# Side-chain replacements in a minibinder against a HicA family toxin

The target, a bacterial HicA family toxin from a type II toxin-antitoxin system: MGKYEKIIFQILRGTSDTNIHFSDLIGLLKHFGFEERIKGSHHIFRKTGIEEKVNLQKDGNKAKPYQVKQVRNILITYKLEVKINE

The starting binder, 79 residues long: SLAMLRMSLNLRRMGKSLLREKRRERRAMLRHRTAGNAAAIVQTKQQIKLLKSIIRRYNRAIVADGGVAEPEDNGDDDQ

Predicted structure:
């Protein structure tokens, strides 16, 4: 089963926002080609063509719902898809 | 490969299930518009558009791996 495809469907469904691992959200952003910069506990992601910066702060092993919502809005706004075999 | 075909079939199935779910949610909100659900109505439209794109990609991958494409789901989502 495609790992990032499952994460995308979880995020789009919106019923599991309290139950997404922080590392999975990080991995998803990297998979979409976001560049990561780390400043203390903050993981800051940028990608050319995307206006928003994603600022994720690690606090335990689960992402916070607002972080999940932030990523969901970016997926939807920019129509980001996971490509099979890329 | 057979592994890629199985993965694409499973992902198409999951995507179609979620698409139906989001269409139900959006139709319910459109029947009963409130000030509180206007943003959700817009967001579910965008979710539906992304899911349709994802399903089309899996259909192409399935055909490339020797499977059979399903008919495109062109339900009207532009309200």
């Amino acid at each position: 089963m495609g790992k990032y495809e499952k994460i995308i469907f979880q995020i789009l469904r919106g019923t599991s926002d309290t139950n997404i691992h922080f590392s999975d959200l990080i991995g998803l952003l990297k998979h979409f080609g976001f560049e990561e910069r780390i400043k203390g506990s903050h993981h800051i992601f940028r990608k050319t063509g995307i206006e928003e910066k994603v600022n994720l702060q690690k606090d335990g092993n689960k992402a916070k719902p607002y972080q999940v919502k932030q990523v969901r809005n970016i997926l939807i706004t920019y129509k980001l898809e996971v490509k099979i075999n890329e | 490969s057979l592994a890629m075909l199985r993965m694409s079939l499973n992902l198409r199935r999951m995507g179609k299930s979620l698409l139906r779910e989001k269409r139900r949610e959006r139709r319910a909100m459109l029947r009963h518009r409130t000030a509180g659900n206007a943003a959700a109505i817009v967001q579910t439209k965008q979710q539906i558009k992304l899911l349709k794109s994802i399903i089309r990609r899996y259909n192409r991958a399935i055909v490339a791996d020797g499977g059979v494409a399903e008919p495109e789901d062109n339900g009207d989502d532009d309200q």

Two binder helices cover the site. Helix 1 runs past target Met1, Glu5, Phe9 and Arg13, while helix 2 crosses a hydrophobic patch of target Phe9, Leu12, Leu75 and Ile76 and follows the target's loop from Lys79 to Ile84.

Every structure and binding effect here is computed, not measured. Each variant is built from and compared with the parent sequence, meaning the best design so far. Residues belong to the binder unless identified as the target's.

## Helix 2 at the hydrophobic patch

Gln43Asp + Leu50Asn replaces a glutamine hydrogen-bonded to target Asn73 and a leucine resting against target Leu12, Leu75, Lys79 and Glu81. Predicted binding deteriorates relative to the parent sequence. No reliable bound structure emerges, but a polar amide at position 50 plausibly suits the hydrophobic patch poorly.

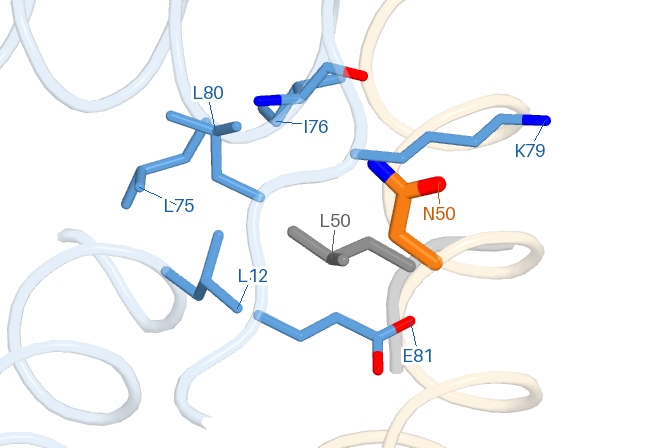
Leu50Asn is overlaid on the parent's pose near target Leu12, Leu75 and Lys79, with the old side chain gray, the new one orange and target residues blue. Only one of the repeated predictions is pictured each time, with dashes for its possible hydrogen bonds; the text goes by what most predictions agree on, which may be fewer bonds.

Gln47Ile changes a residue that hydrogen-bonds to the backbone of target Leu12 and touches target Ile76. This is probably a far better binder, and it becomes the parent sequence. Ile47 packs against both target residues, and Met14 gains contact with target Lys6. Burying nonpolar surface here seems worth more than the lost hydrogen bond.

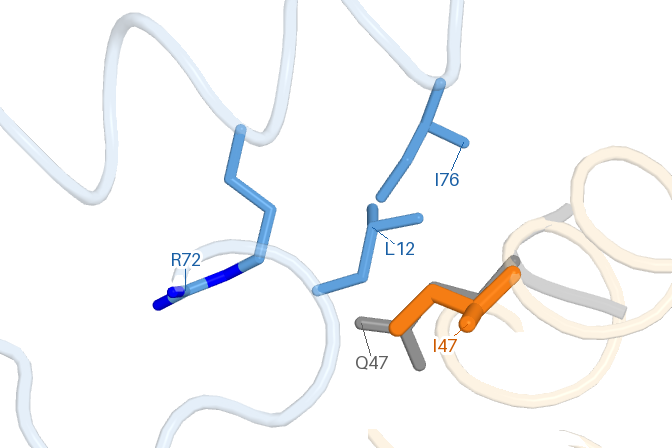
Gln47Ile is shown with target Leu12, Arg72 and Ile76.

## Both helices and the edges of the patch

Leu18Asp + Gln46Val + Ser53Lys alters a leucine lying on target Phe9 and Arg13, a glutamine touching target Ile76, and a serine hydrogen-bonded to target Glu81. Modelled binding moves sharply downward. The variant cannot be placed with confidence, though burying aspartate's charge against an aromatic ring is one likely cost.

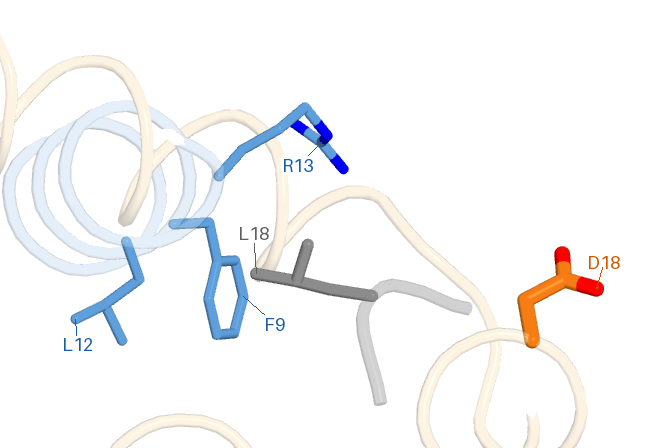
Leu18Asp is overlaid on the parent's pose beside target Phe9, Leu12 and Arg13.

Leu18Met + Gln46Glu revisits the leucine on target Phe9 and Arg13 and the glutamine on target Ile76. The pair is predicted to be detrimental to binding. Met18 adds target Leu12 and Glu46 forms a salt bridge with target Lys79, but Met14, Leu50 and Leu51 each lose some packing, which may outweigh those gains.

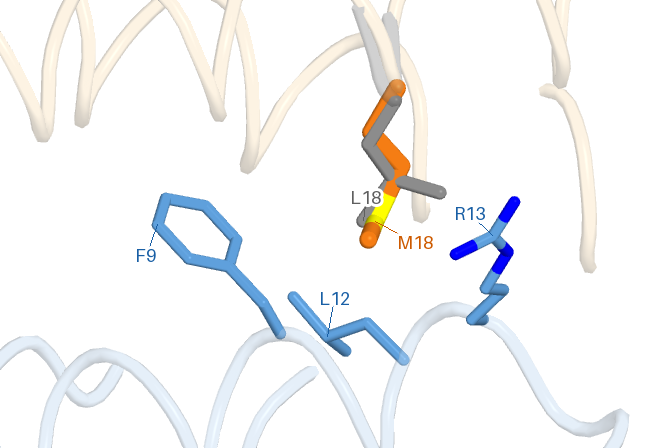
Leu18Met appears with target Phe9, Leu12 and Arg13.

Arg57Asn replaces an arginine that makes a salt bridge with target Glu81 and a hydrogen bond to the backbone of target Val82. Predicted binding persists about unchanged, and the parent sequence stays. Asn57 hydrogen-bonds to target Glu81, suggesting that a neutral polar partner suffices there.

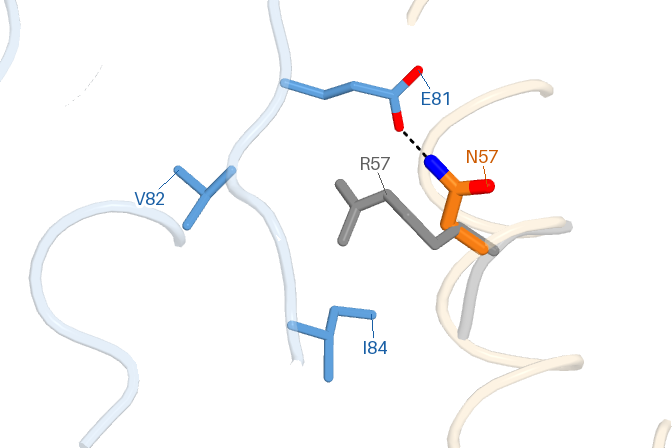
Arg57Asn is shown beside target Glu81, Val82 and Ile84.

Ile47Met + Leu50Val changes the isoleucine on target Leu12 and Ile76 and the leucine on target Leu12, Leu75 and Lys79. The prediction is a far worse binder. Met47 contacts target Arg72 and Ile76, while the shorter Val50 reaches only target Lys79. Neither now covers target Leu12, a likely source of the loss.

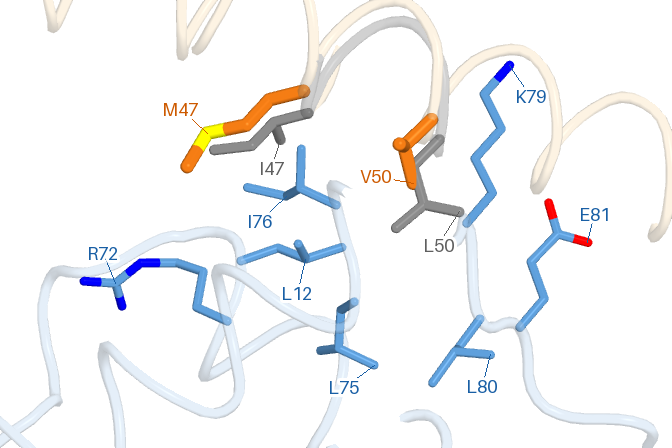
Ile47Met + Leu50Val appears with target Leu12, Arg72, Ile76 and Lys79.

Leu51Trp + Arg57Thr + Tyr58Asn replaces a leucine on target Phe9 and Leu12, the arginine bonded to target Glu81 and Val82, and a tyrosine grazing target Glu5 and Phe9. Computed binding falls steeply. The binder docks differently, with Trp51 on target Leu12 and Leu80, Thr57 on target Met1 and Phe9, and Asn58 on target Phe9. The bulky indole may not fit the original arrangement.

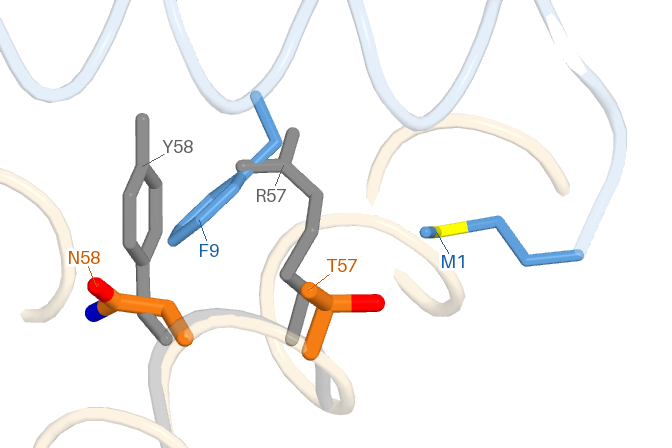
Arg57Thr + Tyr58Asn is shown near target Met1 and Phe9, with the parent overlaid on the variant's pose.

Met7Phe + Lys22Glu alters a methionine touching target Met1 and a lysine hydrogen-bonded to the backbone of target Leu12 and Arg13. It is expected to be highly detrimental to binding. No dependable pose is available, but glutamate cannot donate hydrogen bonds to backbone carbonyls as lysine does, which may contribute.

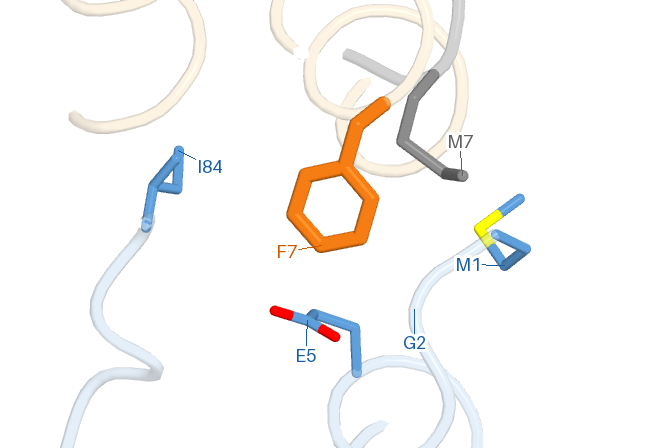
Met7Phe appears with target Met1, Gly2, Glu5 and Ile84.

## Helix 2 and the loop around target Glu81

Gln43Trp + Leu50Trp replaces the glutamine on target Asn73 and Ile76 and the leucine on target Leu12, Leu75 and Lys79. Predicted binding deteriorates greatly. Trp43 meets target Ile76 and Thr77, and Trp50 meets target Leu12, Leu75, Leu80 and Glu81. However, Gln46, Leu51 and Ile54 lose contacts, as though the large rings prop the helix away.

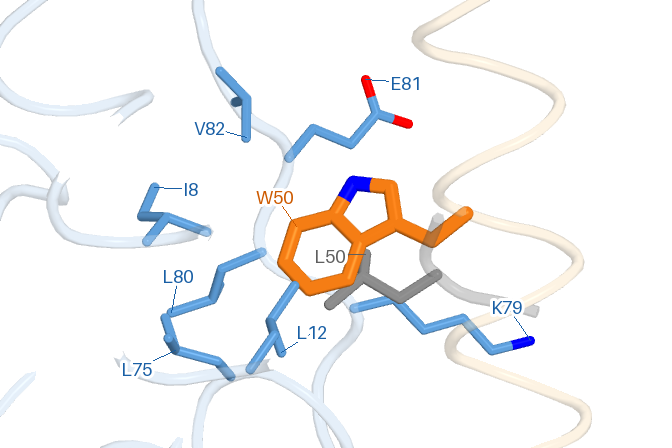
Leu50Trp is shown among target Leu12, Leu75, Leu80 and Glu81.

Leu51Val shortens a side chain lying against target Phe9 and Leu12. This is probably a neutral change for modelled binding, and it is not kept. Val51 only brushes target Leu12, but new contacts from Arg57 to target Lys83 and from Tyr58 to target Glu5 may compensate.

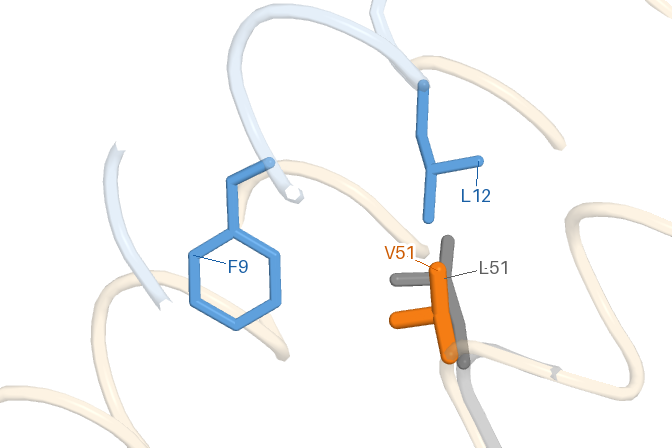
Leu51Val appears beside target Phe9 and Leu12.

Ser53Glu replaces the serine hydrogen-bonded to target Glu81. Computed binding moves neither up nor down appreciably, so serine stays. Glu53 sits near the like charge of target Glu81, while Leu50 and Leu51 lose some packing. These contacts do not explain the tolerance.

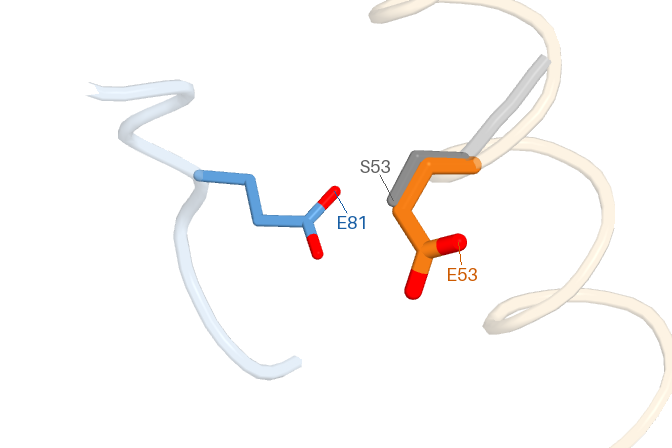
Ser53Glu is shown with target Glu81.

Ile54Met + Arg57His changes an isoleucine on target Phe9 and Glu81 and the arginine bonded to target Glu81 and Val82. The pair is predicted to benefit binding, and both replacements enter the parent sequence. Met54 additionally reaches target Ile8 and makes a backbone hydrogen bond to target Glu81, to which His57 also hydrogen-bonds. Tyr58 settles on target Phe9, and Leu50 takes over target Ile76 from Ile47. Methionine's longer reach may help, though neither replacement is tested alone.

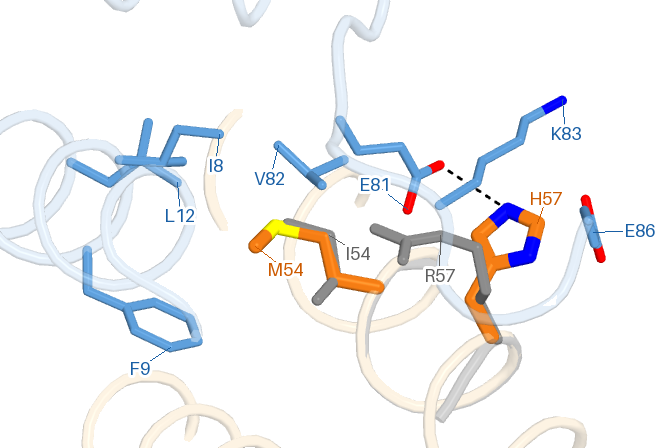
Ile54Met + Arg57His appears with target Ile8, Phe9 and Glu81.

## Around target Phe9, Leu12 and Ile76

Ile47Glu + Leu50Gly + Asp65Gly replaces both neighbours of target Leu12 at positions 47 and 50, plus an aspartate with no lasting target contact. The model points to a far worse binder. It yields no trustworthy complex, plausibly because a charge now faces the hydrophobic patch while glycine removes packing and favors a helix less.

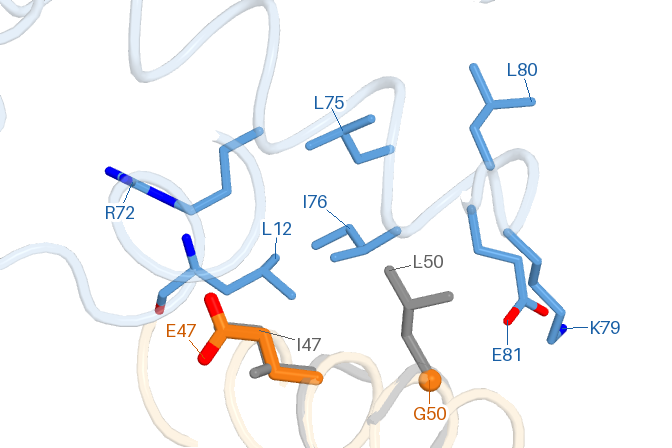
Ile47Glu + Leu50Gly is overlaid on the parent's pose near target Leu12, Leu75 and Ile76.

Asn10Phe + Met14Ile + Ile47Gln alters an asparagine without a regular target partner, a methionine on target Phe9 and the isoleucine on target Leu12. Modelled binding drops sharply. The bound arrangement is uncertain, but undoing the favorable Gln47Ile replacement probably contributes.

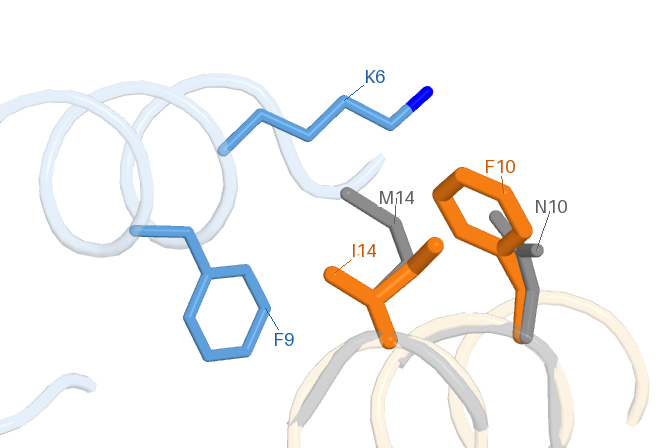
Asn10Phe + Met14Ile is overlaid on the parent's pose beside target Lys6 and Phe9.

Glu21Lys + Leu50Phe replaces a glutamate salt-bridged to target Arg13 and the leucine on target Leu12, Leu75, Ile76 and Lys79. The pair is expected to harm binding. Lys21 scarcely reaches target Arg13, Phe50 trades target Leu75 and Ile76 for target Ile8, Leu80 and Glu81, and Met54 loses its backbone hydrogen bond. The broken salt bridge, the shifted packing or both could be responsible.

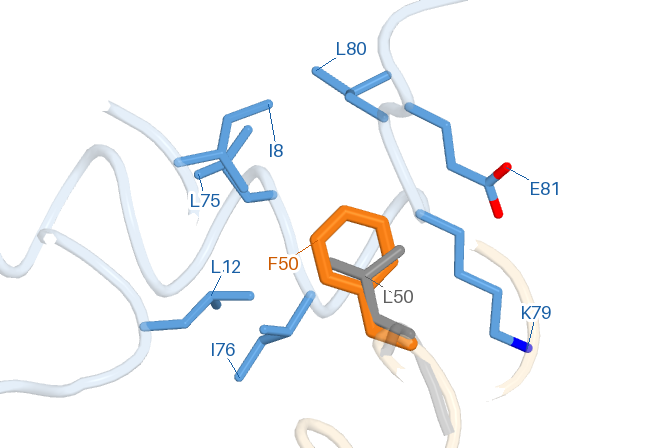
Leu50Phe is shown among target Ile8, Leu12, Lys79 and Leu80.

Met4Trp + Met54Leu changes one methionine that skims target Ile84 and Asn85 and another that contacts target Ile8, Phe9 and Glu81. Predicted binding deteriorates severely. Trp4 packs against target Ile84 and Asn85, but Leu54 retains only target Glu81, and Leu50, Leu51 and Ala61 lose contacts. Branched leucine seems unable to follow methionine's path to the hydrophobic surface.

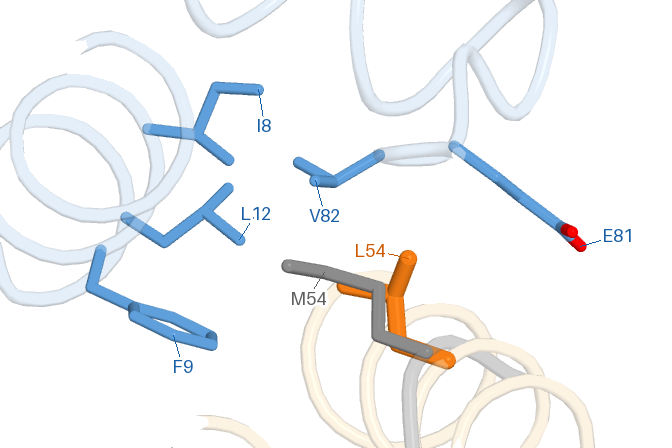
Met54Leu appears with target Ile8, Phe9 and Glu81.

Gln46Val, now on its own, replaces the glutamine lying against target Ile76. The result is probably a far worse binder, according to the model. Val46 still touches target Ile76 and Ile47 regains it, but Gln43 loses its hydrogen bond to target Asn73, and Leu50 leaves target Leu75 and Ile76. Valine branches close to the backbone and may disturb how this turn of helix sits.

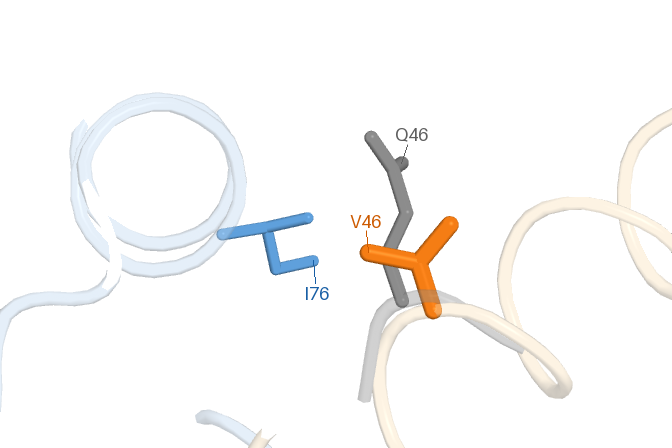
Gln46Val is shown beside target Ile76.

## Helix 1 and the rim of the site

Ser8Leu + Met14Tyr + Asp65Asn replaces a serine just grazing target Ile84, the methionine on target Phe9 and an aspartate with no stable target partner. Computed binding moves upward, and all three replacements join the parent sequence. Leu8 packs against target Ile84, Tyr14 spans target Met1 and Phe9, and Asn65 brushes target Glu86. Leu11 takes over target Met1 from Met7, while Met54 loses its backbone hydrogen bond and Ala61 leaves target Ile84. Broader packing by helix 1 is a plausible cause, though no single replacement can be credited.

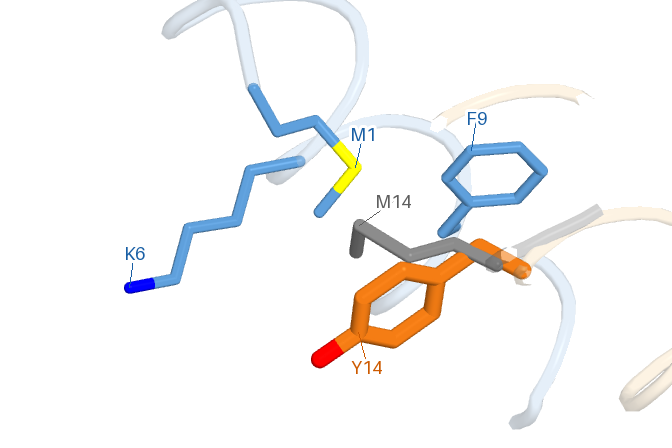
Met14Tyr appears with target Met1, Lys6 and Phe9.

His32Arg + Gln43Glu changes a loop histidine lacking steady target contact and the glutamine on target Asn73 and Ile76. The pair is predicted to be neutral for binding and is not carried forward. Arg32 likewise finds no lasting partner, while Glu43 forms a salt bridge with target Arg72, apparently an even exchange for the old contacts.

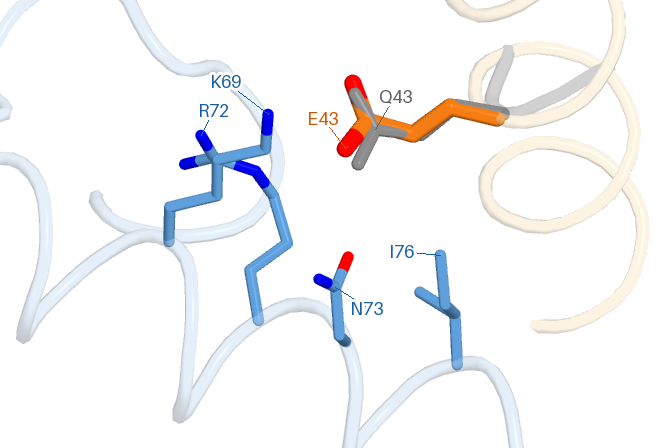
Gln43Glu is shown with target Arg72, Asn73 and Ile76.

## The whole interface

The best design carries Ser8Leu + Met14Tyr + Gln47Ile + Ile54Met + Arg57His + Asp65Asn and is predicted to bind far better than the start, with a confidently modelled interface.

Its sequence: SLAMLRMLLNLRRYGKSLLREKRRERRAMLRHRTAGNAAAIVQTKQIIKLLKSMIRHYNRAIVANGGVAEPEDNGDDDQ

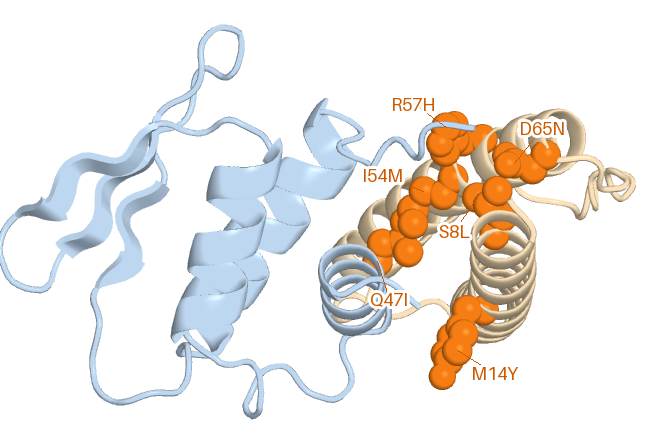
The final complex shows the target in pale blue and the binder in pale orange, with side chains that differ from the start as orange spheres.

The predictions favor well-fitted nonpolar side chains over target Ile8, Phe9, Leu12, Leu75 and Ile76: isoleucine at 47, leucine at 18 and 50, and flexible methionine at 54. Ile47 has the clearest support, along with glutamine over valine at 46, because those replacements are tested alone. The other preferences are inferred from combined changes.

Around that center, they favor Leu8 on target Ile84, Tyr14 across target Met1 and Phe9, acidic Glu21 facing target Arg13, and Lys22 donating to the nearby target backbone. Positions 43, 51, 53 and 57 tolerate some variation, and an added salt bridge does not guarantee a gain. The variants to avoid, by these predictions, put polar or charged groups on the hydrophobic patch, shrink or enlarge Leu50, crowd helix 2 with tryptophan, or reverse the charges at 21 and 22.